The most distinctive residue of this site is a glutamate on an exposed strand, a charged side chain that the starting binder approaches with a tryptophan, an isoleucine and a phenylalanine. It belongs to the target, a Cys-tRNA(Pro)/Cys-tRNA(Cys) deacylase from Anaerolineae, of which the sequence here may be one domain. All structures and changes in binding described here come from computation, not from measurement.

Target sequence: MAKKLNSMRLLEQHQVPYEAITYGEPDAFHDAQEVADIIGVPVSMVYKTLVVMPADNGKPCLALIAADRSLDLKRLAAVMGVKKAAMASHKEAEQQTGLKVGGISALALTHKNWAVYLDQPAVEEEHILVSAGQRGIQLRVPTTALIQIVKAKVADISTE

Starting design, a 64-residue minibinder: SLDELMEGLSPRQRAELEEWREFAIRYLEKGRAAKITIEFGDTPASRASKAIMKEVLEEYRAKQ

This is the structural model for those sequences.
């Protein structure tokens, strides 16, 4: 077995069953729609993790939305309680997380104590796929367990 | 055995494992096993899913 990642250890500590799905070449970038196609699951099950920067220089937060949706920054800013928010650039996201874009995971960032927002459609899925914290590996996790572990706040934060 | 692992599971838990079985069958039949690798978390709750994958793989190999 490949080296067990911190995200996997966290799930096991909470007795959460999960599957680790390795896809593509190590360190290769794939967007979330490509990930869904490679693995063979609906795009609605693959959740991308976006790093969001509040305009007031507060802590970043994480927004989890399905692969086929776009983040609605106005709705997210309202839920965050800030006037304005912006998506981090790829460079900013990597600097803030210490992870590569395409491998960013809320399960790997619990030590940051950043707010985590999960888009509302996710609650209709028994399981969703999120990055393991490394490009090329997705974790298929029970949605309710993910919410509990990362203390996600469920909100309507995306558009089609 | 899979029967022993299925004992005590709720109807919902059994339904989730049947959905997993269907995914595992499609995974093998569509040649995705050459493209992705599936590993199971080291938890007691993962044992049933792992046993299902083993059974599906054995049935798939018997048909080759």
């Amino acid at each position: 077995m490949a080296k067990k990642l911190n995200s996997m250890r966290l799930l096991e500590q909470h007795q959460v069953p999960y599957e680790a799905i390795t896809y593509g070449e190590p360190d290769a970038f794939h967007d979330a729609q490509e990930v869904a196609d490679i693995i063979g699951v609906p795009v609605s099950m693959v959740y991308k993790t976006l790093v969001v920067m509040p305009a007031d220089n507060g802590k970043p937060c994480l927004a989890l939305i399905a692969a086929d949706r776009s983040l609605d920054l106005k709705r997210l800013a309202a839920v965050m309680g800030v006037k304005k928010a912006a998506m981090a650039s790829h460079k900013e996201a990597e600097q803030q997380t210490g992870l590569k874009v395409g491998g960013i995971s809320a399960l790997a960032l619990t030590h940051k104590n950043w707010a985590v927002y999960l888009d509302q459609p996710a609650v209709e899925e028994e399981h969703i796929l999120v990055s393991a914290g490394q490009r090329g590996i997705q974790l298929r996790v029970p949605t309710t367990a993910l919410i509990q572990i990362v203390k996600a706040k469920v909100a309507d934060i995306s558009t089609e | 055995s899979l029967d022993e692992l299925m004992e005590g599971l709720s109807p919902r838990q059994r339904a989730e494992l049947e959905e997993w079985r269907e995914f595992a069958i499609r995974y093998l039949e569509k040649g995705r096993a050459a493209k992705i690798t599936i590993e199971f978390g080291d938890t007691p709750a993962s044992r049933a899913s792992k046993a299902i994958m083993k059974e599906v793989l054995e049935e798939y190999r018997a048909k080759q």

That glutamate is target Glu19. The binder lays its own strand alongside, with backbone hydrogen bonds from Thr37, Glu39 and the adjoining Gly41 to target Thr22, Ala20 and Tyr18, respectively. The binder's second helix reaches target Val41, Glu126 and His127, while the loop after its strand meets target Glu12 and Gln15. Each variant is compared with the working design, the best one so far, and every replacement is in the binder.

## Variant 1: position 39

Replacing glutamate 39 with phenylalanine gives a much poorer predicted binder. In the working design, Glu39 rests against target Met1 and pairs its backbone with target Ala20. The variant has no reliable pose, so its contacts cannot be read. One possibility is that the spot beside the target's amino terminus suits an acidic side chain better than a nonpolar ring.

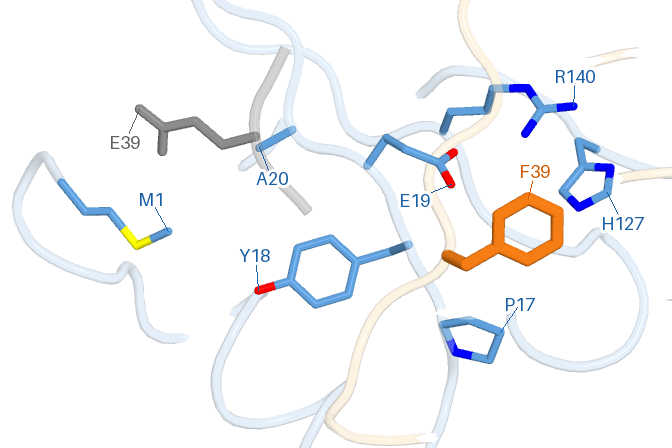
Glutamate 39 to phenylalanine, laid onto the earlier pose near target Met1, Glu19 and Ala20, with the old side chain gray, the new one orange and target residues blue. In every panel, a dashed line is a polar contact in that particular model; the text counts only contacts that most of the models share.

## Variant 2: position 40

With phenylalanine 40 changed to methionine, predicted affinity is lower. The ring of Phe40 lies against target Glu19, and without it the binder is not placed with confidence. Methionine is also hydrophobic, but its flexible chain may cover the carbon stem of the glutamate less well than a flat ring does.

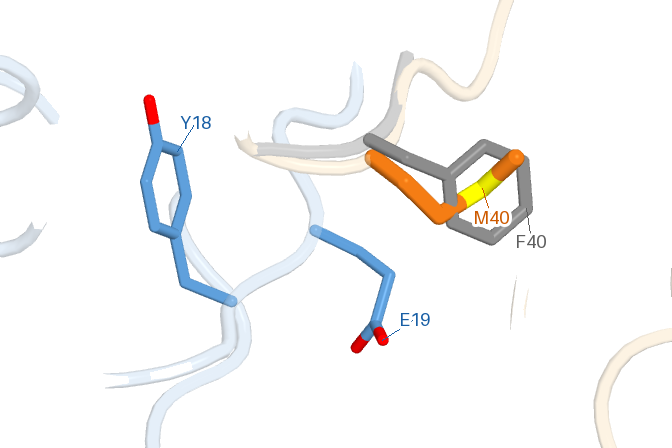
Phenylalanine 40 to methionine, beside target Tyr18 and Glu19.

## Variant 3: position 38

Changing isoleucine 38 to phenylalanine is predicted to destabilize the complex. Binder Ile38 sits on the same face of the strand as Phe40 and also contacts target Glu19. The variant's pose is uncertain. Isoleucine branches at its beta carbon, which favors a strand, and the ring may lack the shape this position needs.

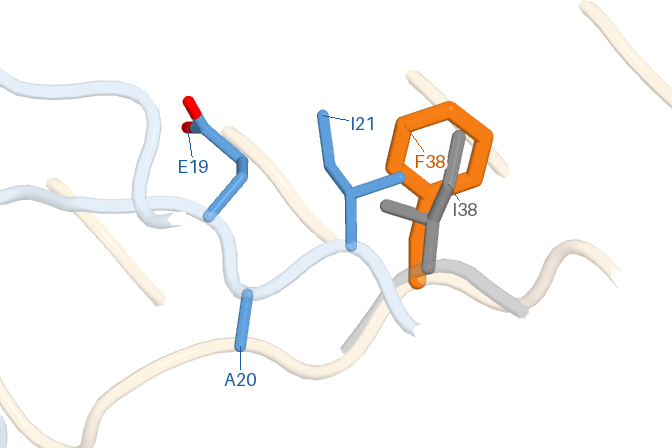
Isoleucine 38 to phenylalanine, with target Glu19, Ala20 and Ile21.

## Variant 4: position 39

Glutamate 39 to leucine lowers predicted affinity sharply. No dependable pose remains to show the contacts with target Met1 and Ala20. Leucine is smaller than phenylalanine and might seem a natural partner for a methionine, so the two results suggest that losing the carboxylate matters more than ring bulk.

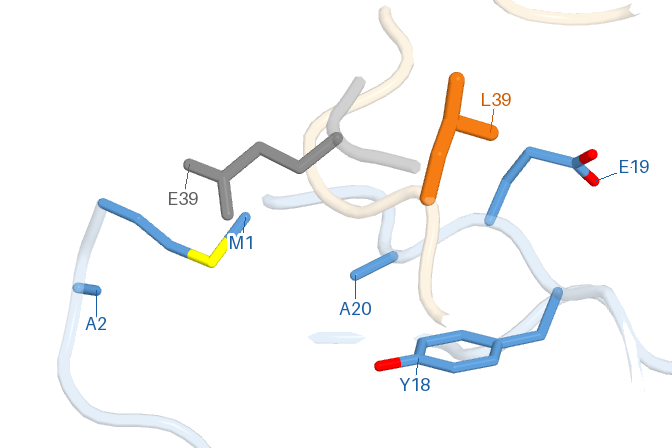
Glutamate 39 to leucine, laid onto the earlier pose near target Met1, Ala2 and Ala20.

## Variant 5: positions 40 and 49

Phenylalanine 40 to glutamine, together with serine 49 to asparagine, makes a poorer predicted binder. Phe40 lies on target Glu19, and Ser49, in the binder's third helix, only grazes it. Both new amides could in principle donate hydrogen bonds to the glutamate, yet no credible pose emerges. This variant cannot divide the loss between them.

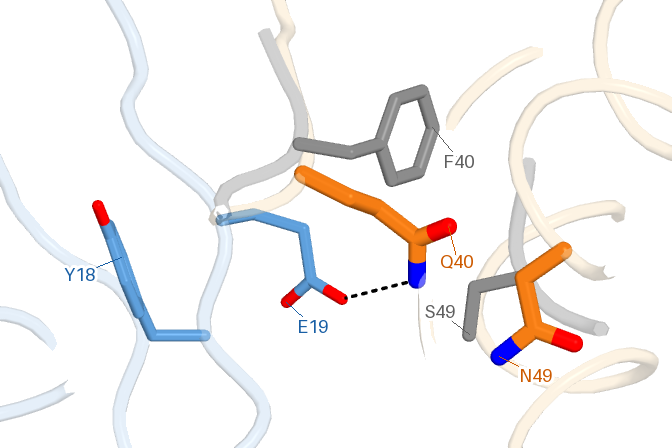
Phenylalanine 40 to glutamine and serine 49 to asparagine, near target Tyr18 and Glu19.

## Variant 6: positions 23 and 41

The combination of phenylalanine 23 to histidine and glycine 41 to isoleucine is predicted to destabilize the complex greatly. Phe23 makes a hydrophobic contact with target Val41, and binder Gly41 bonds to the backbone of target Tyr18. The variant cannot be positioned reliably. Histidine makes the first contact more polar, and isoleucine restricts a backbone that may need glycine's freedom, so either could be responsible.

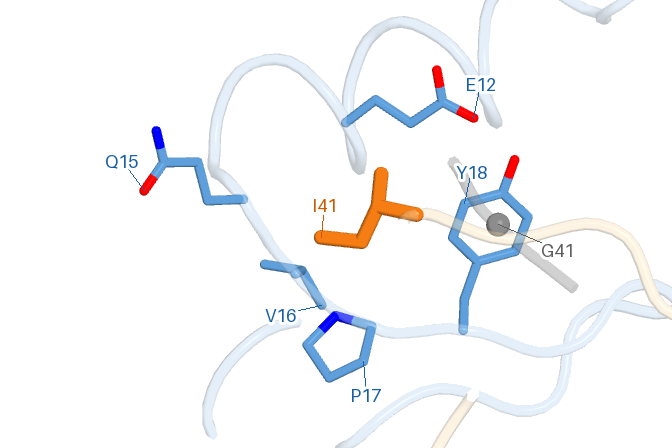
Glycine 41 to isoleucine, near target Glu12, Pro17 and Tyr18.

## Variant 7: position 35

Predicted affinity falls when lysine 35 is changed to valine. Lys35, in the loop before the binder's strand, only brushes target Thr22, Tyr23 and Gly24, and the variant's placement is uncertain. Such light contacts do not explain the result.

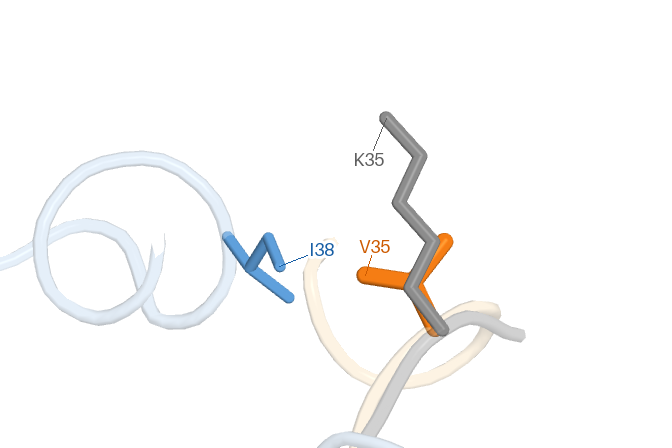
Lysine 35 to valine, with target Ile38.

## Variant 8: position 43

Replacing threonine 43 with valine gives a much better predicted binder. Thr43 rests against target Glu12 and Gln15, and Val43 keeps those contacts while also reaching target Pro17. Elsewhere, binder Phe23 gains a contact with target Ile39. Valine has nearly the shape of threonine, with a methyl in place of the hydroxyl, which probably suits the nonpolar proline ring and the carbon stems of the other side chains. This variant becomes the working design.

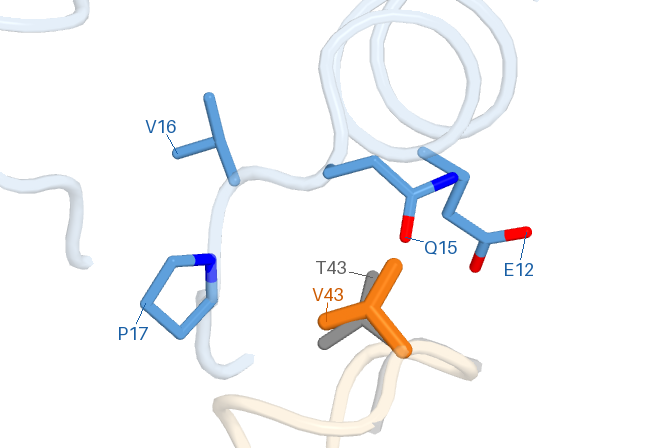
Threonine 43 to valine, among target Glu12, Gln15, Val16 and Pro17.

## Variant 9: position 46

With serine 46 changed to tyrosine, predicted affinity is far lower. Ser46, in the third helix, is only in marginal contact with target Pro17 and Tyr18, and the tyrosine variant has no trustworthy pose. The gap between helix and target may simply be too narrow for a ring.

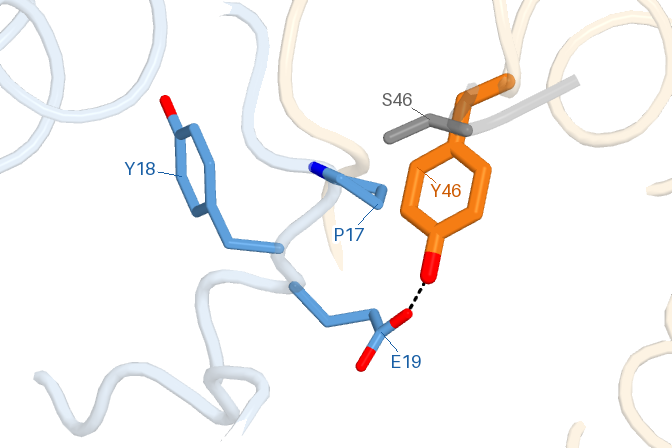
Serine 46 to tyrosine, near target Pro17, Tyr18 and Glu19.

## Variant 10: position 50

Lysine 50 to tyrosine is predicted to destabilize the complex strongly. Neither side chain has a lasting contact with the target. Elsewhere, binder Ser49 gains a hydrogen bond to target Glu19, but binder Glu39 loses its contact with target Met1, and the binder's own Glu19 comes near the like charge of target Glu126. The effect appears indirect, and the contacts do not show how it arises.

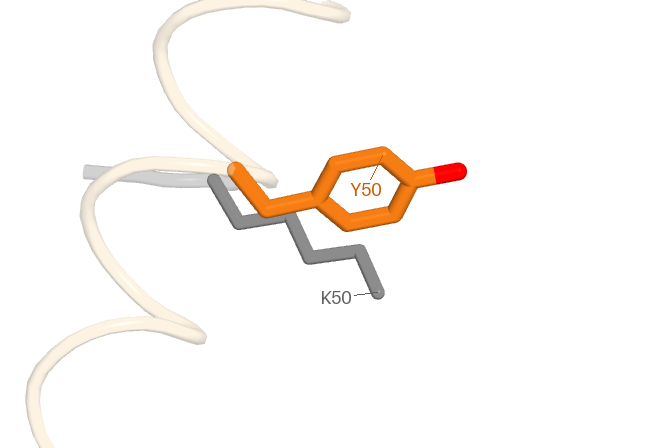
Lysine 50 to tyrosine, with no target residue close enough to be drawn.

## Variant 11: position 38

Changing isoleucine 38 to leucine yields a far poorer predicted binder. Leu38 still touches target Glu19, but binder Phe23 loses its contact with target Ile39. Leucine has the same atoms as isoleucine and branches one carbon farther out. Taken with the phenylalanine result, this suggests that the position depends on a beta-branched shape as well as on hydrophobicity.

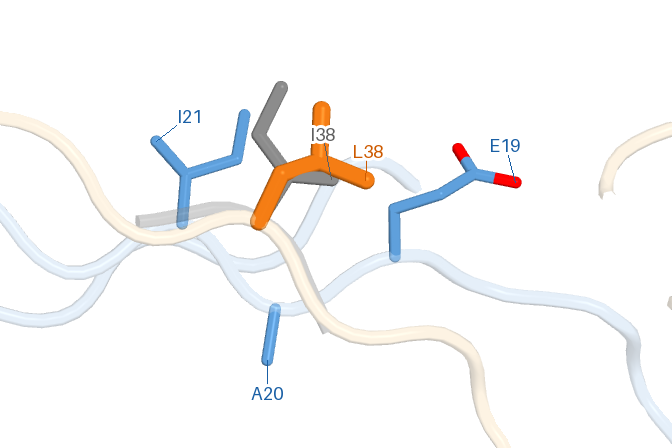
Isoleucine 38 to leucine, with target Glu19, Ala20 and Ile21.

## Variant 12: positions 19 and 36

Glutamate 19 to arginine, together with isoleucine 36 to valine, is predicted to stabilize the complex greatly. Binder Glu19 has no steady target contact, whereas Arg19 just reaches target Glu126. Ile36 lies against target Ile21, Tyr23 and Ile39, and the shorter Val36 meets target Ile38 instead. A positive charge near Glu126 is plausibly helpful, and valine may settle differently on the hydrophobic patch, but neither replacement is tested alone. Both are carried into the working design.

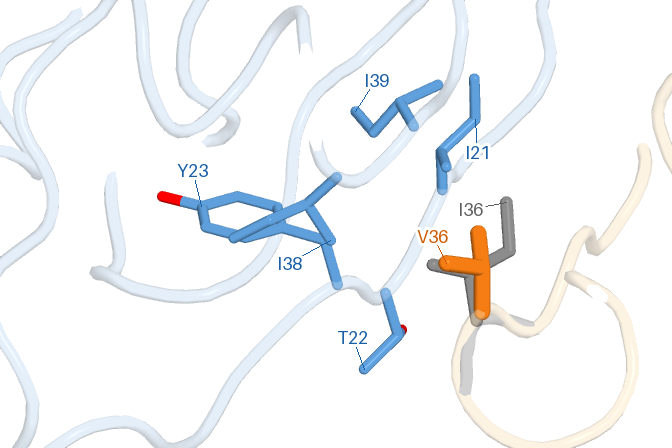
Isoleucine 36 to valine, near target Ile21, Tyr23, Ile38 and Ile39.

## Variant 13: position 49

Serine 49 to asparagine, this time alone, leaves predicted affinity much lower. In the working design Ser49 now forms a hydrogen bond with target Glu19, and Asn49 does too, so the contacts do not account for the loss. The larger amide may fit less easily, which would also be consistent with variant 5.

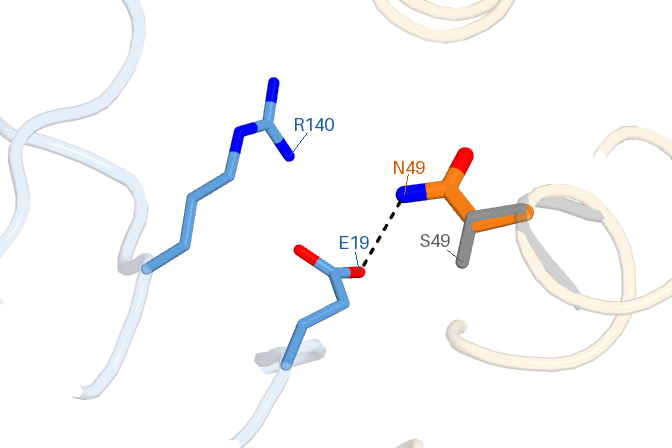
Serine 49 to asparagine, beside target Glu19 and Arg140.

## Variant 14: positions 23 and 40

Pairing phenylalanine 23 to glutamine with phenylalanine 40 to leucine produces a much poorer predicted binder. The first ring covers target Ile39 and Val41, and the second lies on target Glu19. With both gone, the pose is unresolved. Their shares cannot be separated, though the result agrees with the earlier variants that remove either ring.

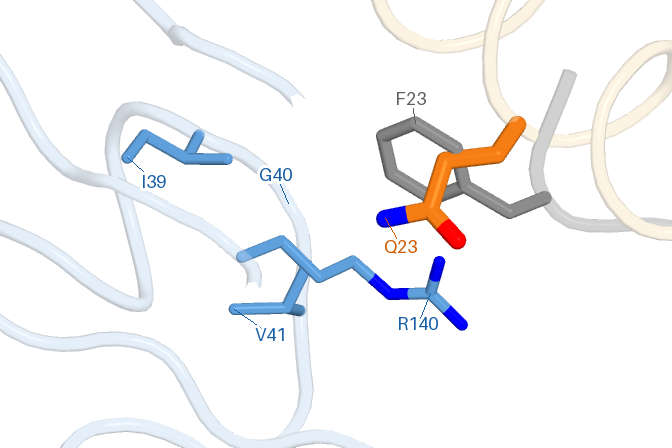
Phenylalanine 23 to glutamine, near target Ile39, Gly40, Val41 and Arg140.

## Variant 15: position 39

Predicted affinity drops steeply on changing glutamate 39 to glutamine. In the working design, Glu39 both rests on target Met1 and forms a hydrogen bond with its backbone. Gln39 keeps only the backbone pairing with target Ala20, and binder Ile38 also loses contact with target Ile21. Since glutamine is almost the same size, the likely cause is the missing negative charge beside the target's amino terminus, an explanation that fits phenylalanine and leucine too.

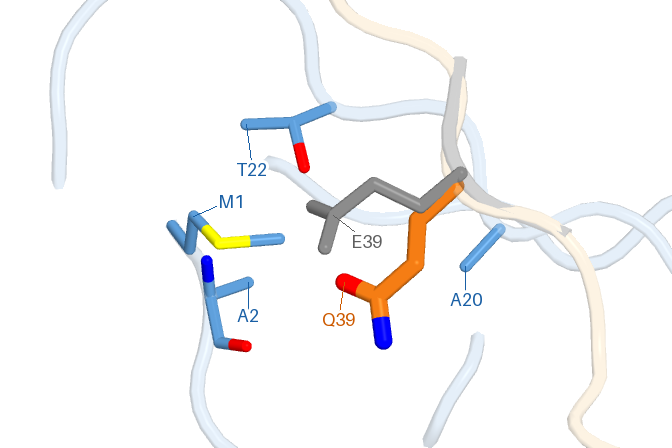
Glutamate 39 to glutamine, with target Met1, Ala2, Ala20 and Thr22.

## Variant 16: positions 37 and 42

Threonine 37 to histidine, combined with aspartate 42 to alanine, is predicted to destabilize the complex severely. Thr37 pairs with the backbone of target Thr22, while Asp42 donates a backbone hydrogen bond to target Glu12 despite their like charges. The variant has no convincing pose. Any relief from charge repulsion may be outweighed by losing a strand-favoring threonine or a loop-shaping aspartate.

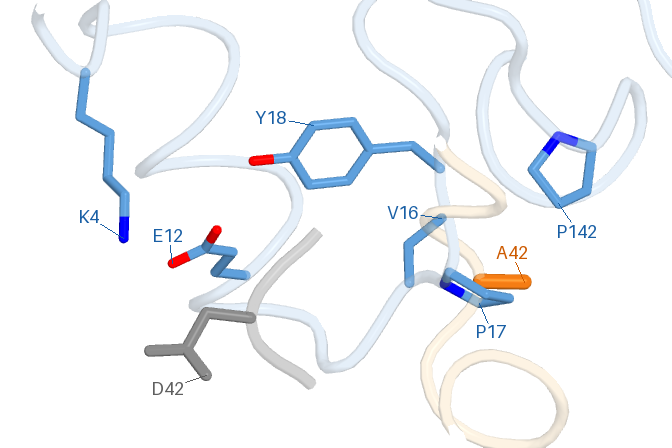
Aspartate 42 to alanine, laid onto the earlier pose near target Lys4, Glu12 and Tyr18.

## Variant 17: position 45

With alanine 45 changed to valine, the design is a far poorer predicted binder. Both side chains contact target Pro17, but binder Glu16, at the other end of the interface, loses its close contact with target Glu126. Valine is bulkier and less suited to a helix, so it may shift how the binder sits.

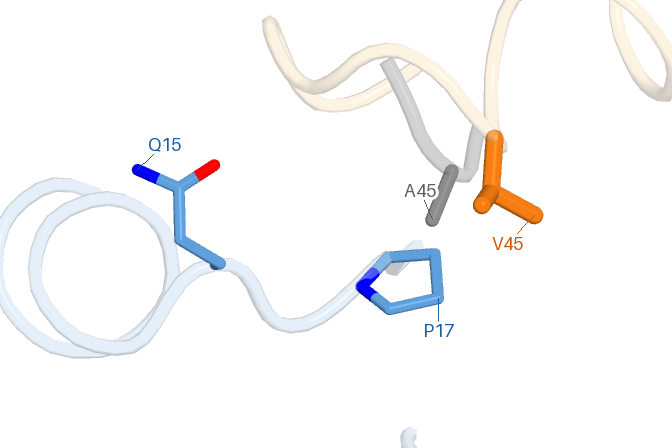
Alanine 45 to valine, beside target Gln15 and Pro17.

## The final design

The best design overall is variant 12, which carries glutamate 19 to arginine, isoleucine 36 to valine and threonine 43 to valine. It is a much better predicted binder than the start, and its interface is modelled with confidence.

Final sequence: SLDELMEGLSPRQRAELERWREFAIRYLEKGRAAKVTIEFGDVPASRASKAIMKEVLEEYRAKQ

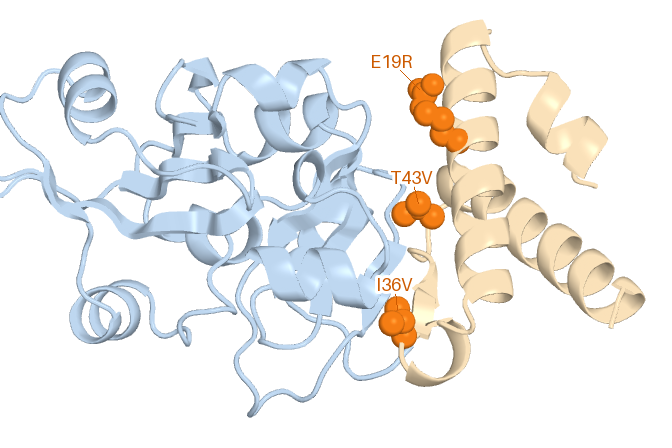
The whole final complex, with the target pale blue, the binder pale orange and the side chains that differ from the start as orange spheres.

## What this target wants

The predictions favor a binder that pairs its backbone with target Tyr18, Ala20 and Thr22, here through Gly41, Glu39 and Thr37. Position 39 prefers glutamate next to target Met1. Around target Glu19, the favored side chains are beta-branched isoleucine at 38, phenylalanine at 40 and a small hydrogen-bonding serine at 49, with binder Trp20 alongside. Near target Pro17, they are nonpolar valine at 43 and small residues at 45 and 46.

The evidence is less direct elsewhere. Phe23 covers target Ile39 and Val41, but like Thr37, Gly41 and Asp42 it is replaced only in combination. Arg19 and Val36 are supported only as a pair, and the salt bridge from Arg12 to target Glu126 is untested.

The predictions disfavor neutralizing position 39, giving up the ring at 40 and adding bulk at 45, 46 or 49. They also caution against treating similar side chains as interchangeable, or assuming that residues with little target contact, such as Lys35 and Lys50, are free to change.